Designing an antibody Fv against Helicobacter CheW

The target is Helicobacter CheW, a chemotaxis protein that couples chemoreceptors to the kinase CheA. Its site combines an aspartate- and proline-rich loop with neighboring strands bearing hydrophobic and polar side chains.

Target sequence: MNEQLKEVFDKQQNKKPTGEGVGFDEETLQVISFDVGSEEFAVPILNVKEIVKPIDYTRVPGTPNYVMGVFSLRGSIFPLINLRLRFGLSAIKQDQDTRYLVVYHKDEVVGFVIDKLNEAVRINYSDIDPVPDTISESEELMQGIGKREDRLITILRVENLLKRVF

Starting design: VH: QVQLVQSGAEVKKPGSSVKVSCKASGGTFSSYDISWVRQAPGQGLEWMGSISLIYDVINYAQKFQGRVTITADESTSTAYMELSSLRSEDTAVYYCARTVYFSFDHWGQGTLVTVSS VL: DIQMTQSPSSVSASVGDRVTITCRASQGISKFLNWYQQKPGKAPKLLIYAASKLQSGVPSRFSGSGSGTDFTLTISSLQPEDFATYYCQQSSSGNTFGQGTKVEIK

Predicted structure:
């Protein structure tokens, strides 16, 4: 577990107040929370391979505008996706909060540029609702909307998020 | 388009049970959250419980815990609500509704259940 | 349970009037508040979710505001099709409806 990922777990444990009763942790979804633009998003923790500070990448011509290229991490090469552009937002200059979130599903691994890493969050399944059908193309990328205290966290559908990588 | 079609009106005796069905069409049923809400004649709306098919989770309102059972059959795209130990005050229109973004955005037509001796 | 209290219980109004309905929660519910319209013999219809977001297909004369414990539904210019009963509903902890507000022709 790398240092950035360990810090995320350490933050969660210090802030975990809910889930009363024996065995109630099995009734929660654990996610890694992060910001893209003004919105808070998350992916299931089991789909997170690692989180790294920005490193150099190689551009790949002929790909969609949200594909930045490929990057190398410990001898493995992964696609790098600009999540702002993937969501239809304007790109921004990377800064000290920028992270690469490395996500996997089955044999597919992709790095995502995120604006800011937050923390690991446990969300009761009863506090997760489906996304409205009226935003149909967004629905394919979104698993649901979770509520935790006053926060609304968009939980991403990892399999579909990785499927659209060319 | 999501549509929810419920079973027909029922007349029941006190102490018996009723099972109301809610057949969904449109969208993917296994991605639905379905809630049950009732309305007694001339009264307001009362939530009874919900089922999340994505997470396989059922939540009941405290008032109905122990008397209500919510189930679903994915092969027929149908949710069910069964209310046992019926009393006269259980006379109401029973609605199913899809739960999205913590709101009820599509509703069935309602099922009148009359409990009388 | 979180109790929801609507005010007024009924309002008598004319076409073109501005109508305001309030809803109070017994404890803080953030913005987890929805508004529904119900006509006699029909299922409720969602108007407003998350306190202020307009549901698709709902006319812009409907608006919602508030957070915490005090919430308001406003109809800026009442139309003939708006005579109905209106319910607020919290989704912060379980789901609880207000008792309803009937909007009638004056």
């Amino acid at each position: 577990m790398n240092e950035q990922l360990k810090e995320v777990f350490d933050k969660q444990q210090n802030k975990k107040p809910t889930g009363e009763g024996v065995g109630f942790d099995e009734e929660t979804l654990q996610v890694i929370s992060f910001d893209v633009g003004s919105e808070e998003f998350a992916v299931p923790i089991l789909n997170v391979k690692e989180i790294v500070k920005p490193i150099d990448y190689t551009r790949v011509p002929g790909t969609p505008n949200y594909v930045m290229g490929v990057f190398s991490l410990r001898g493995s090469i992964f696609p790098l996706i600009n999540l702002r552009l993937r969501f239809g937002l304007s790109a921004i200059k990377q800064d000290q909060d920028t992270r690469y979130l490395v996500v996997y599903h089955k044999d597919e691994v992709v790095g995502f540029v995120i604006d800011k890493l937050n923390e690991a969050v446990r969300i009761n399944y009863s506090d997760i609702d489906p996304v409205p059908d009226t935003i149909s193309e967004s629905e394919e990328l979104m698993q649901g909307i979770g509520k935790r205290e006053d926060r609304l966290i968009t939980i991403l559908r990892v399999e579909n998020l990785l499927k659209r990588v060319f | 388009q999501v549509q929810l079609v419920q079973s027909g009106a029922e007349v029941k005796k006190p102490g018996s049970s009723v099972k109301v069905s809610c057949k969904a069409s449109g969208g993917t049923f296994s991605s639905y959250d379905i809630s049950w809400v009732r309305q007694a004649p001339g009264q307001g709306l009362e939530w009874m419980g919900s089922i999340s098919l994505i997470y396989d989770v059922i939540n009941y309102a405290q008032k109905f815990q122990g008397r209500v059972t919510i189930t679903a059959d994915e092969s027929t795209s149908t949710a069910y609500m069964e209310l046992s130990s019926l009393r006269s005050e259980d006379t109401a229109v029973y609605y199913c509704a899809r739960t999205v973004y913590f709101s009820f955005d599509h509703w069935g037509q309602g099922t009148l259940v009359t409990v009388s001796s | 349970d979180i109790q929801m209290t609507q005010s007024p219980s009924s309002v008598s109004a004319s076409v073109g009037d501005r109508v305001t309905i309030t809803c109070r929660a017994s404890q803080g519910i953030s913005k987890f508040l929805n508004w529904y319209q119900q006509k006699p013999g029909k299922a409720p219809k969602l108007l407003i979710y998350a306190a202020s977001k307009l549901q698709s297909g709902v006319p812009s004369r409907f608006s919602g505001s508030g957070s915490g414990t005090d919430f308001t539904l406003t109809i800026s210019s009442l139309q003939p099709e708006d005579f109905a009963t209106y319910y607020c509903q919290q989704s912060s902890s379980g789901n609880t409806f207000g008792q309803g507000t009937k909007v009638e022709i004056k």

Binder residues are marked HC (heavy chain) or LC (light chain), and unmarked residues belong to CheW. Numbering is sequential along each chain. Computation, not experiment, supplies every structure here and every verdict on whether binding strengthens, weakens or holds steady.

At the start, CDR-H3 lies against the target's loop and strands, CDR-H2 covers Tyr125 and Ile128, and the light chain meets Lys147. Each trial alters the best design so far, the incumbent, and is compared with it.

Trial 1. What follows from HC I54K in CDR-H2 together with HC S103A in CDR-H3? Prediction: Predicted affinity falls, and the starting design stays. HC Ile54 only grazes Gln143, as HC Ser103 does Asp129. The replacements add a positive charge and remove a hydroxyl, but the variant cannot be placed reliably on the target, and neither change can be singled out.

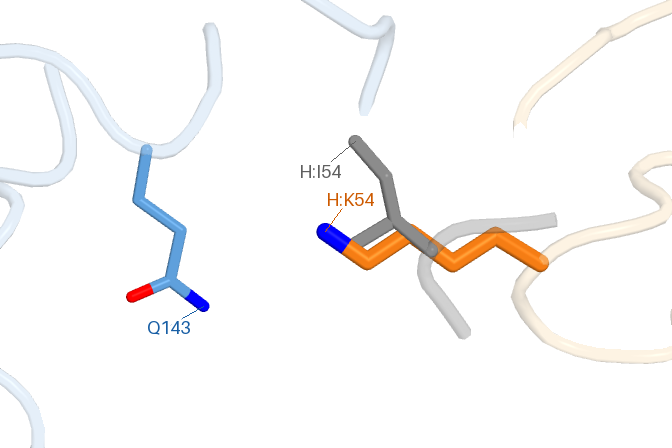
HC I54K is shown near Gln143, with the old side chain gray, the new one orange and target residues blue. Each close-up shows one of several predicted models, with close polar atoms joined by dashes; the discussion ignores those that don't recur across predictions.

Trial 2. How does LC S30A, in CDR-L1, fare? Prediction: The replacement is computed to be unfavorable and is dropped. LC Ser30 makes only marginal contact with Asp150. A hydroxyl may suit this polar edge better than alanine's methyl group, but with the new pose uncertain, the contacts do not explain the loss.

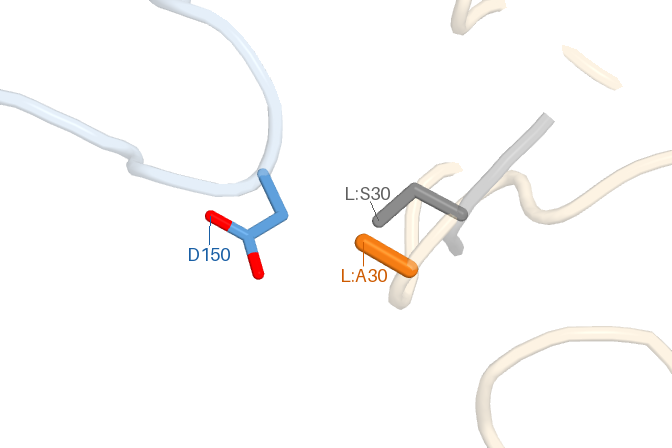
LC S30A is shown beside the target's Asp150.

Trial 3. What happens when HC T99N in CDR-H3 accompanies LC S30D? Prediction: Predicted affinity decreases, so the incumbent stands. HC Thr99 brushes Asp129 and Pro130, while LC Ser30 lies near Asp150. An aspartate at LC 30 might repel that acidic neighbor, although there is no dependable model of the variant and the two effects cannot be separated.

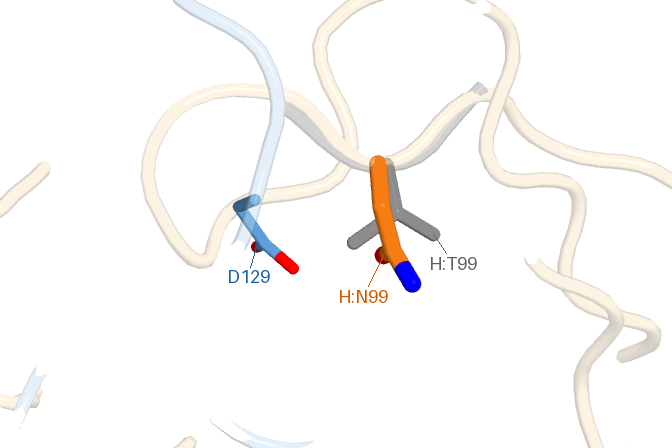
HC T99N appears near Asp129, with the variant laid onto the earlier design's pose.

Trial 4. What does HC F102K do in CDR-H3? Prediction: The predicted effect is negative, and phenylalanine stays. HC Phe102 rests against Asp127, Asp129, Ile145, Gly146, Lys147 and Leu152, and its backbone hydrogen-bonds to Asp129. The variant's binding geometry is unresolved. Although lysine complements the nearby acids in charge, its flexible chain probably cannot replace a ring that spans loop and strands.

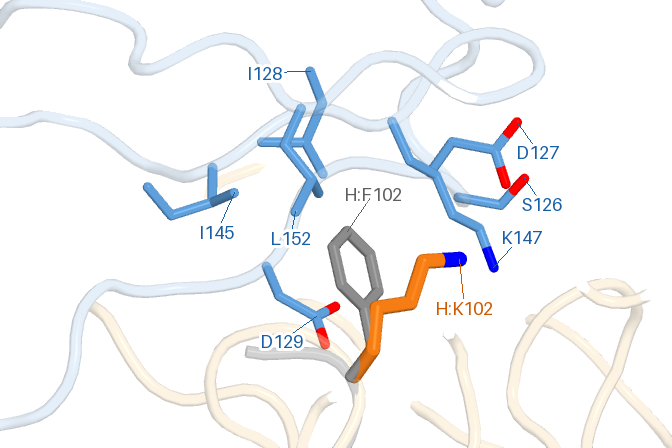
HC F102K is laid onto the earlier pose, among residues including Asp127, Asp129, Ile145 and Lys147.

Trial 5. How does the neighboring replacement HC Y101H turn out? Prediction: It is predicted to be damaging and is not kept. HC Tyr101 forms a main-chain hydrogen bond with the backbone of Pro130 and lies against Pro132, Ile145 and Leu152. Histidine is smaller and more polar, so it plausibly covers this hydrophobic patch less well, though its own contacts remain uncertain.

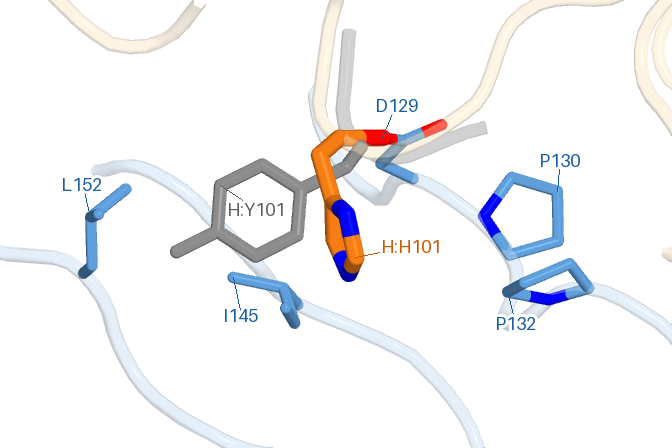
HC Y101H is shown with Asp129, Pro130, Pro132, Ile145 and Leu152.

Trial 6. What is the effect of HC F102I? Prediction: Predicted affinity falls, leaving the incumbent in place. Isoleucine preserves the hydrophobic character of HC Phe102 but is shorter and branched. No trustworthy pose emerges, yet the outcome suggests that the surface around Ile145, Gly146 and Lys147 calls for a particular shape as well as a nonpolar group.

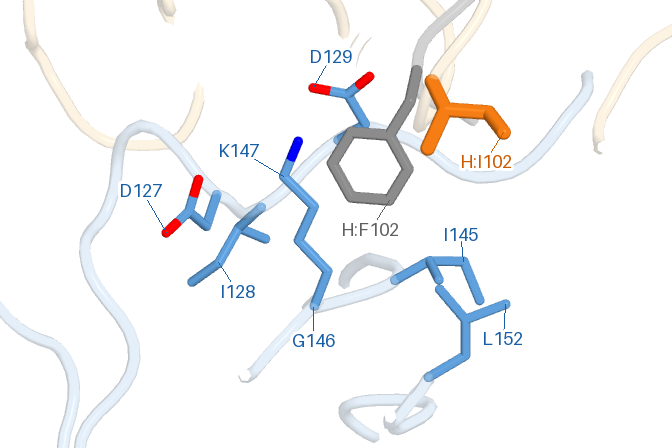
HC F102I is overlaid on the earlier pose near Asp129, Ile145, Gly146 and Lys147.

Trial 7. What comes of combining HC D33N in CDR-H1 with HC F102K? Prediction: The pair is computed to be unfavorable and is discarded. HC Asp33 touches Pro130 and sits close to the like-charged Asp129. Asparagine removes the binder's charge there, but it arrives with a lysine that already lowers predicted affinity alone. The complex is too uncertain to show what either new residue does.

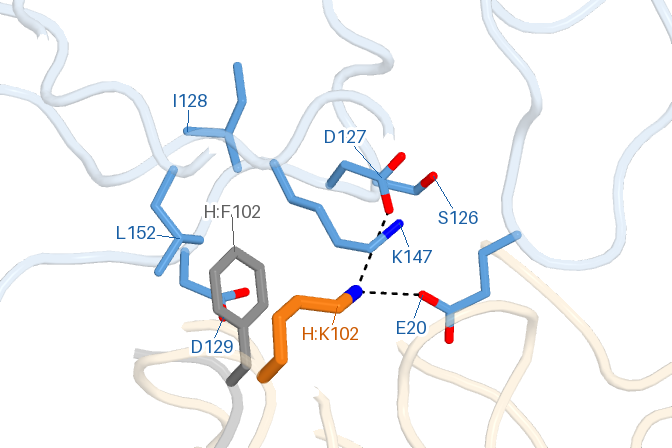
HC F102K is shown with target residues including Glu20, Asp127, Asp129 and Lys147.

Trial 8. How does HC F102R fare alongside LC F32Y in CDR-L1? Prediction: Predicted affinity decreases, and neither replacement is retained. Both original phenylalanines contact Lys147 and Leu152. Arginine may disrupt that packing and bring positive charge close to Lys147, but no reliable structure confirms this. The contribution of the added hydroxyl at LC 32 is unknown.

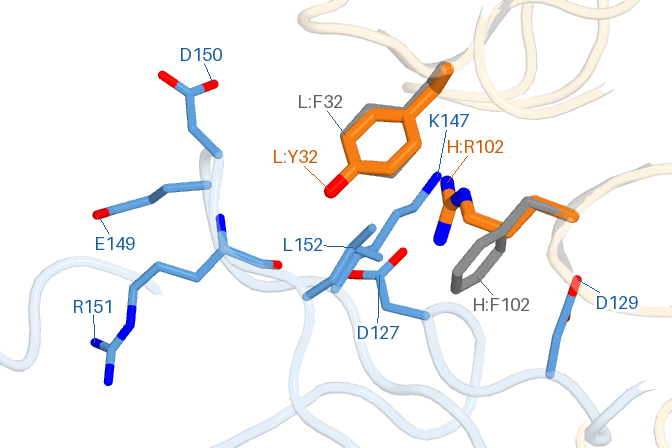
HC F102R and LC F32Y are laid onto the earlier pose near Asp127, Asp129, Lys147 and Leu152.

Trial 9. What does HC F102Y bring? Prediction: The predicted effect is negative, so the starting design remains the incumbent. Tyrosine keeps the ring that lies between the Asp127 and Ile145 segments and adds only a hydroxyl. The variant's placement is doubtful, but one reading is that the site has little room for that group, or buries it without a suitable partner.

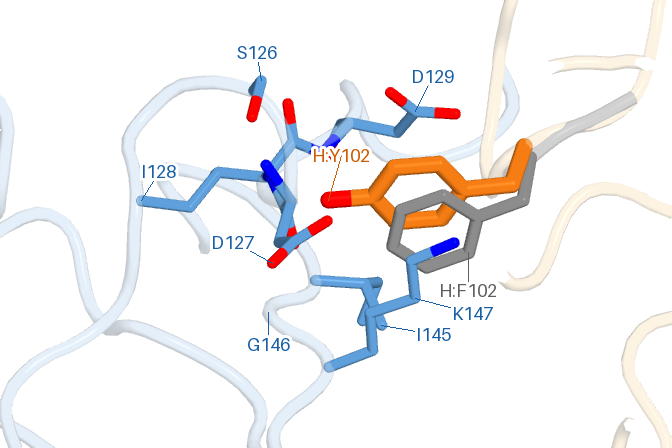
HC F102Y is superimposed on the earlier pose, with Ser126, Asp127, Ile128 and Ile145 among the residues drawn.

Trial 10. What happens with HC D33N alone? Prediction: Predicted affinity rises, and the variant becomes the incumbent. HC Asn33 keeps the Pro130 contact and hydrogen-bonds to Asp129 and the backbone of Ile128. Exchanging a repelling carboxylate for a hydrogen-bond donor apparently outweighs the contacts lost between HC Val100 and Val131 and between HC Tyr101 and Ile145. This points to HC F102K as the liability in trial 7.

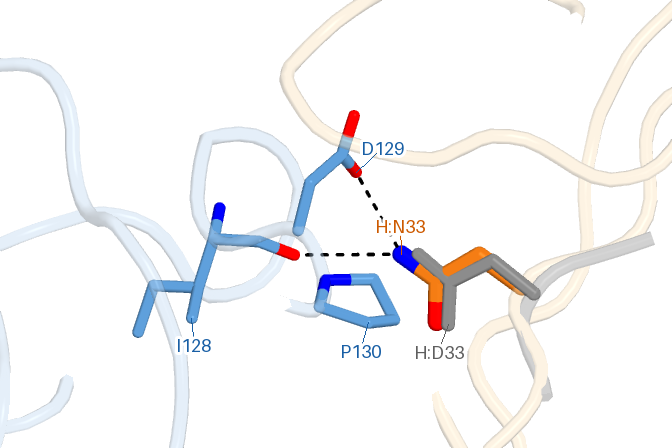
HC D33N is shown with Ile128, Asp129 and Pro130.

Trial 11. How does HC T99R affect the design? Prediction: Predicted affinity increases greatly, and the replacement is carried forward. Where threonine hardly reaches the loop, HC Arg99 lies against Asp129 and forms a salt bridge with it, while HC Tyr101 regains Ile145. HC Asn33 loses its hydrogen bonds to the loop, and the arginine approaches the like-charged Lys147. Its reach and charge, both lacking in the asparagine of trial 3, seem to more than repay those costs.

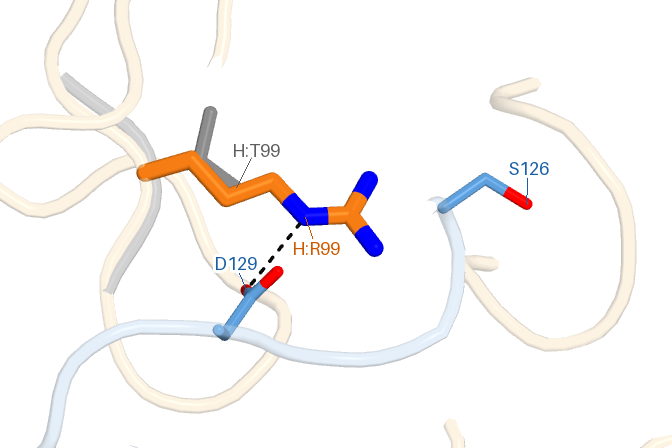
HC T99R is shown with Ser126 and Asp129.

Trial 12. What results from HC S31D in CDR-H1 together with HC I54Y? Prediction: The pair is predicted to be advantageous, and both join the incumbent. The old residues only skim the target, HC Ser31 at Pro130 and HC Ile54 at Gln143. Now HC Asp31 forms a salt bridge with Arg157, and HC Tyr54 rests against Gln143 and Glu159, hydrogen-bonding to the latter. HC Asn33 also recovers its bond to Asp129. The wider footprint probably accounts for the gain, but neither replacement can be credited alone.

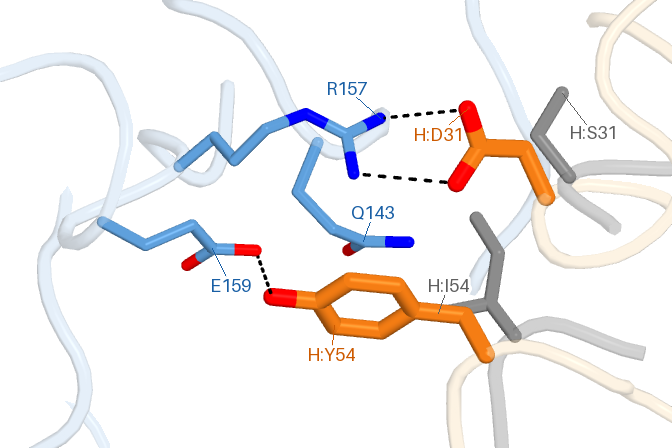
HC I54Y and HC S31D are shown with Gln143, Arg157 and Glu159.

Trial 13. What about HC Y55L in CDR-H2 with LC S92Q in CDR-L3? Prediction: Predicted affinity falls sharply, and the incumbent is kept. HC Tyr55 contacts Leu29, Tyr125, Ile128 and Gln143, with a hydrogen bond to the last. Leucine retains Tyr125 and Ile128 and picks up Phe9, but loses the rest. The pose shifts, HC Asn33 and HC Tyr54 lose their hydrogen bonds, and HC Val100 leaves Val131. LC Gln92 preserves the backbone bond to Lys147, so suspicion falls on HC Y55L, though it is not tested alone.

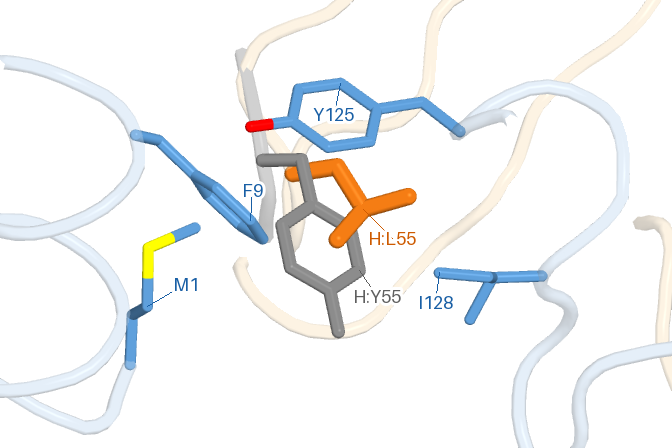
HC Y55L appears with Met1, Phe9, Tyr125 and Ile128, the old binder laid onto the new pose.

Trial 14. What is the consequence of HC F102G? Prediction: It is computed to be strongly unfavorable and is rejected. Glycine keeps the backbone hydrogen bond to Asp129 but gives up all the ring's packing. HC Asn33 and LC Ser92 lose their hydrogen bonds, while HC Arg99 no longer packs against Asp129 and again lies near Lys147. The ring thus appears to support its neighbors' contacts as well as making its own.

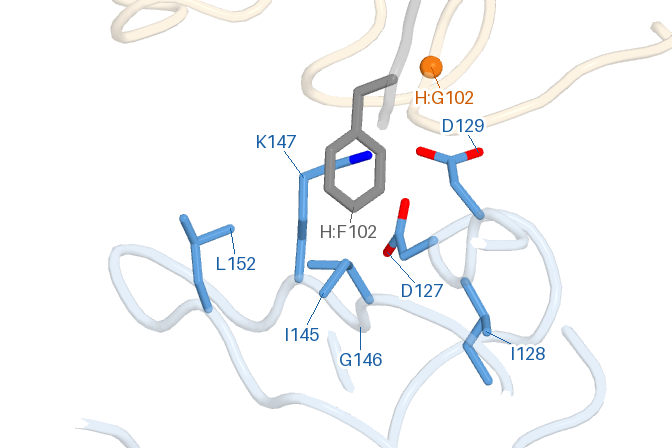
HC F102G is shown amid residues including Asp127, Asp129, Ile145, Gly146 and Lys147.

Trial 15. How do HC Y32F in CDR-H1 and LC K53I in CDR-L2 fare together? Prediction: They are predicted to be tolerated, with about the same computed affinity, and the incumbent stays. Neither position makes a lasting contact with CheW before or after, which probably explains why removing a hydroxyl and a charge matters so little.

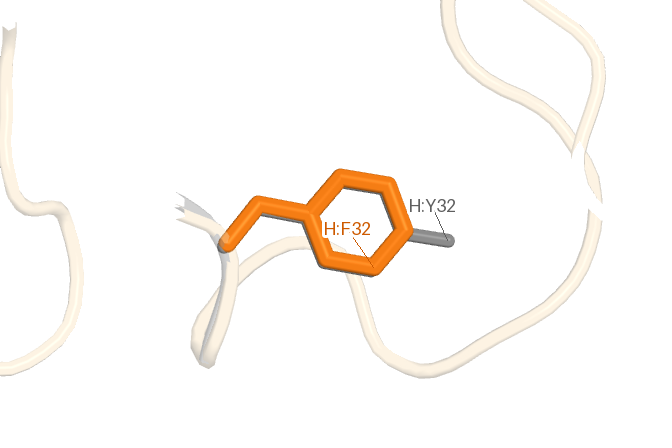
HC Y32F is shown with no target residue close enough to be drawn.

Trial 16. What does HC Y55I do? Prediction: Predicted affinity decreases steeply, so tyrosine is retained. Isoleucine holds only Tyr125, giving up Leu29, Ile128 and Gln143. The binder shifts, and HC Tyr54 trades its Glu159 hydrogen bond for one to the Ile128 backbone, settling against Ile128 and Pro130. HC Asn33 loses its bond to Asp129. As with leucine, an aliphatic side chain seems to lack the reach and polar tip that hold CDR-H2 in position.

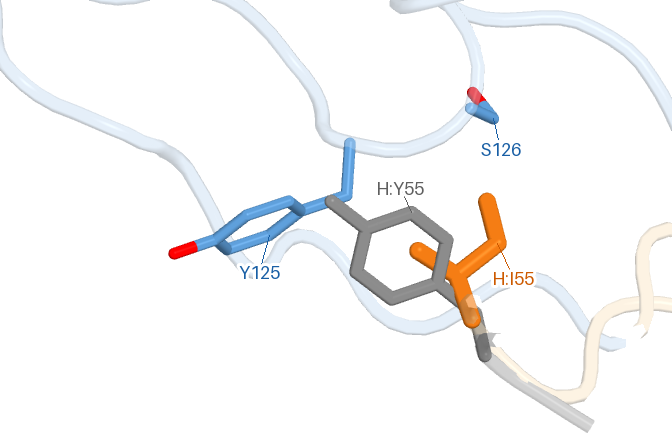
HC Y55I appears with Tyr125 and Ser126, the old binder laid onto the new pose.

The best design is the one from trial 12, carrying HC S31D, HC D33N, HC I54Y and HC T99R. Its predicted affinity is far above that of the start, and its interface is modelled with confidence.

Final design: VH: QVQLVQSGAEVKKPGSSVKVSCKASGGTFSDYNISWVRQAPGQGLEWMGSISLYYDVINYAQKFQGRVTITADESTSTAYMELSSLRSEDTAVYYCARRVYFSFDHWGQGTLVTVSS VL: DIQMTQSPSSVSASVGDRVTITCRASQGISKFLNWYQQKPGKAPKLLIYAASKLQSGVPSRFSGSGSGTDFTLTISSLQPEDFATYYCQQSSSGNTFGQGTKVEIK

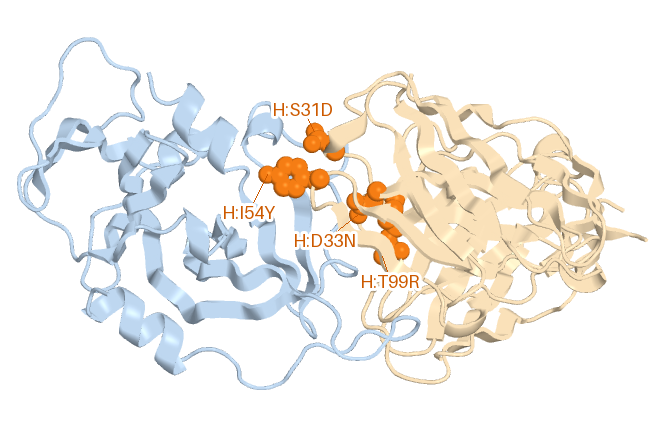
The final complex is shown with the target pale blue, the binder pale orange and side chains that differ from the start as orange spheres.

The predictions favor an aromatic core against CheW: phenylalanine at HC 102 between loop and strands, tyrosine at HC 101 over Pro132 and Ile145, and tyrosine at HC 55 reaching from Tyr125 to Gln143. Around Asp129, they favor a neutral hydrogen-bond donor at HC 33 and, especially, arginine at HC 99. Aspartate at HC 31 and tyrosine at HC 54, supported only as a pair, extend the interface to Arg157 and Glu159.

The model also retains the HC Arg98 salt bridge to Asp133, and holds Lys147 with LC Phe32 and the backbones of LC Ser91 and LC Ser92, although no trial isolates these contacts.

The predictions argue against an acid at HC 33, leucine or isoleucine at HC 55, histidine at HC 101 and alanine at LC 30. They also disfavor every replacement tried at HC 102, even tyrosine. Positive charge is expected to help where it reaches the acidic loop while leaving the aromatic core intact.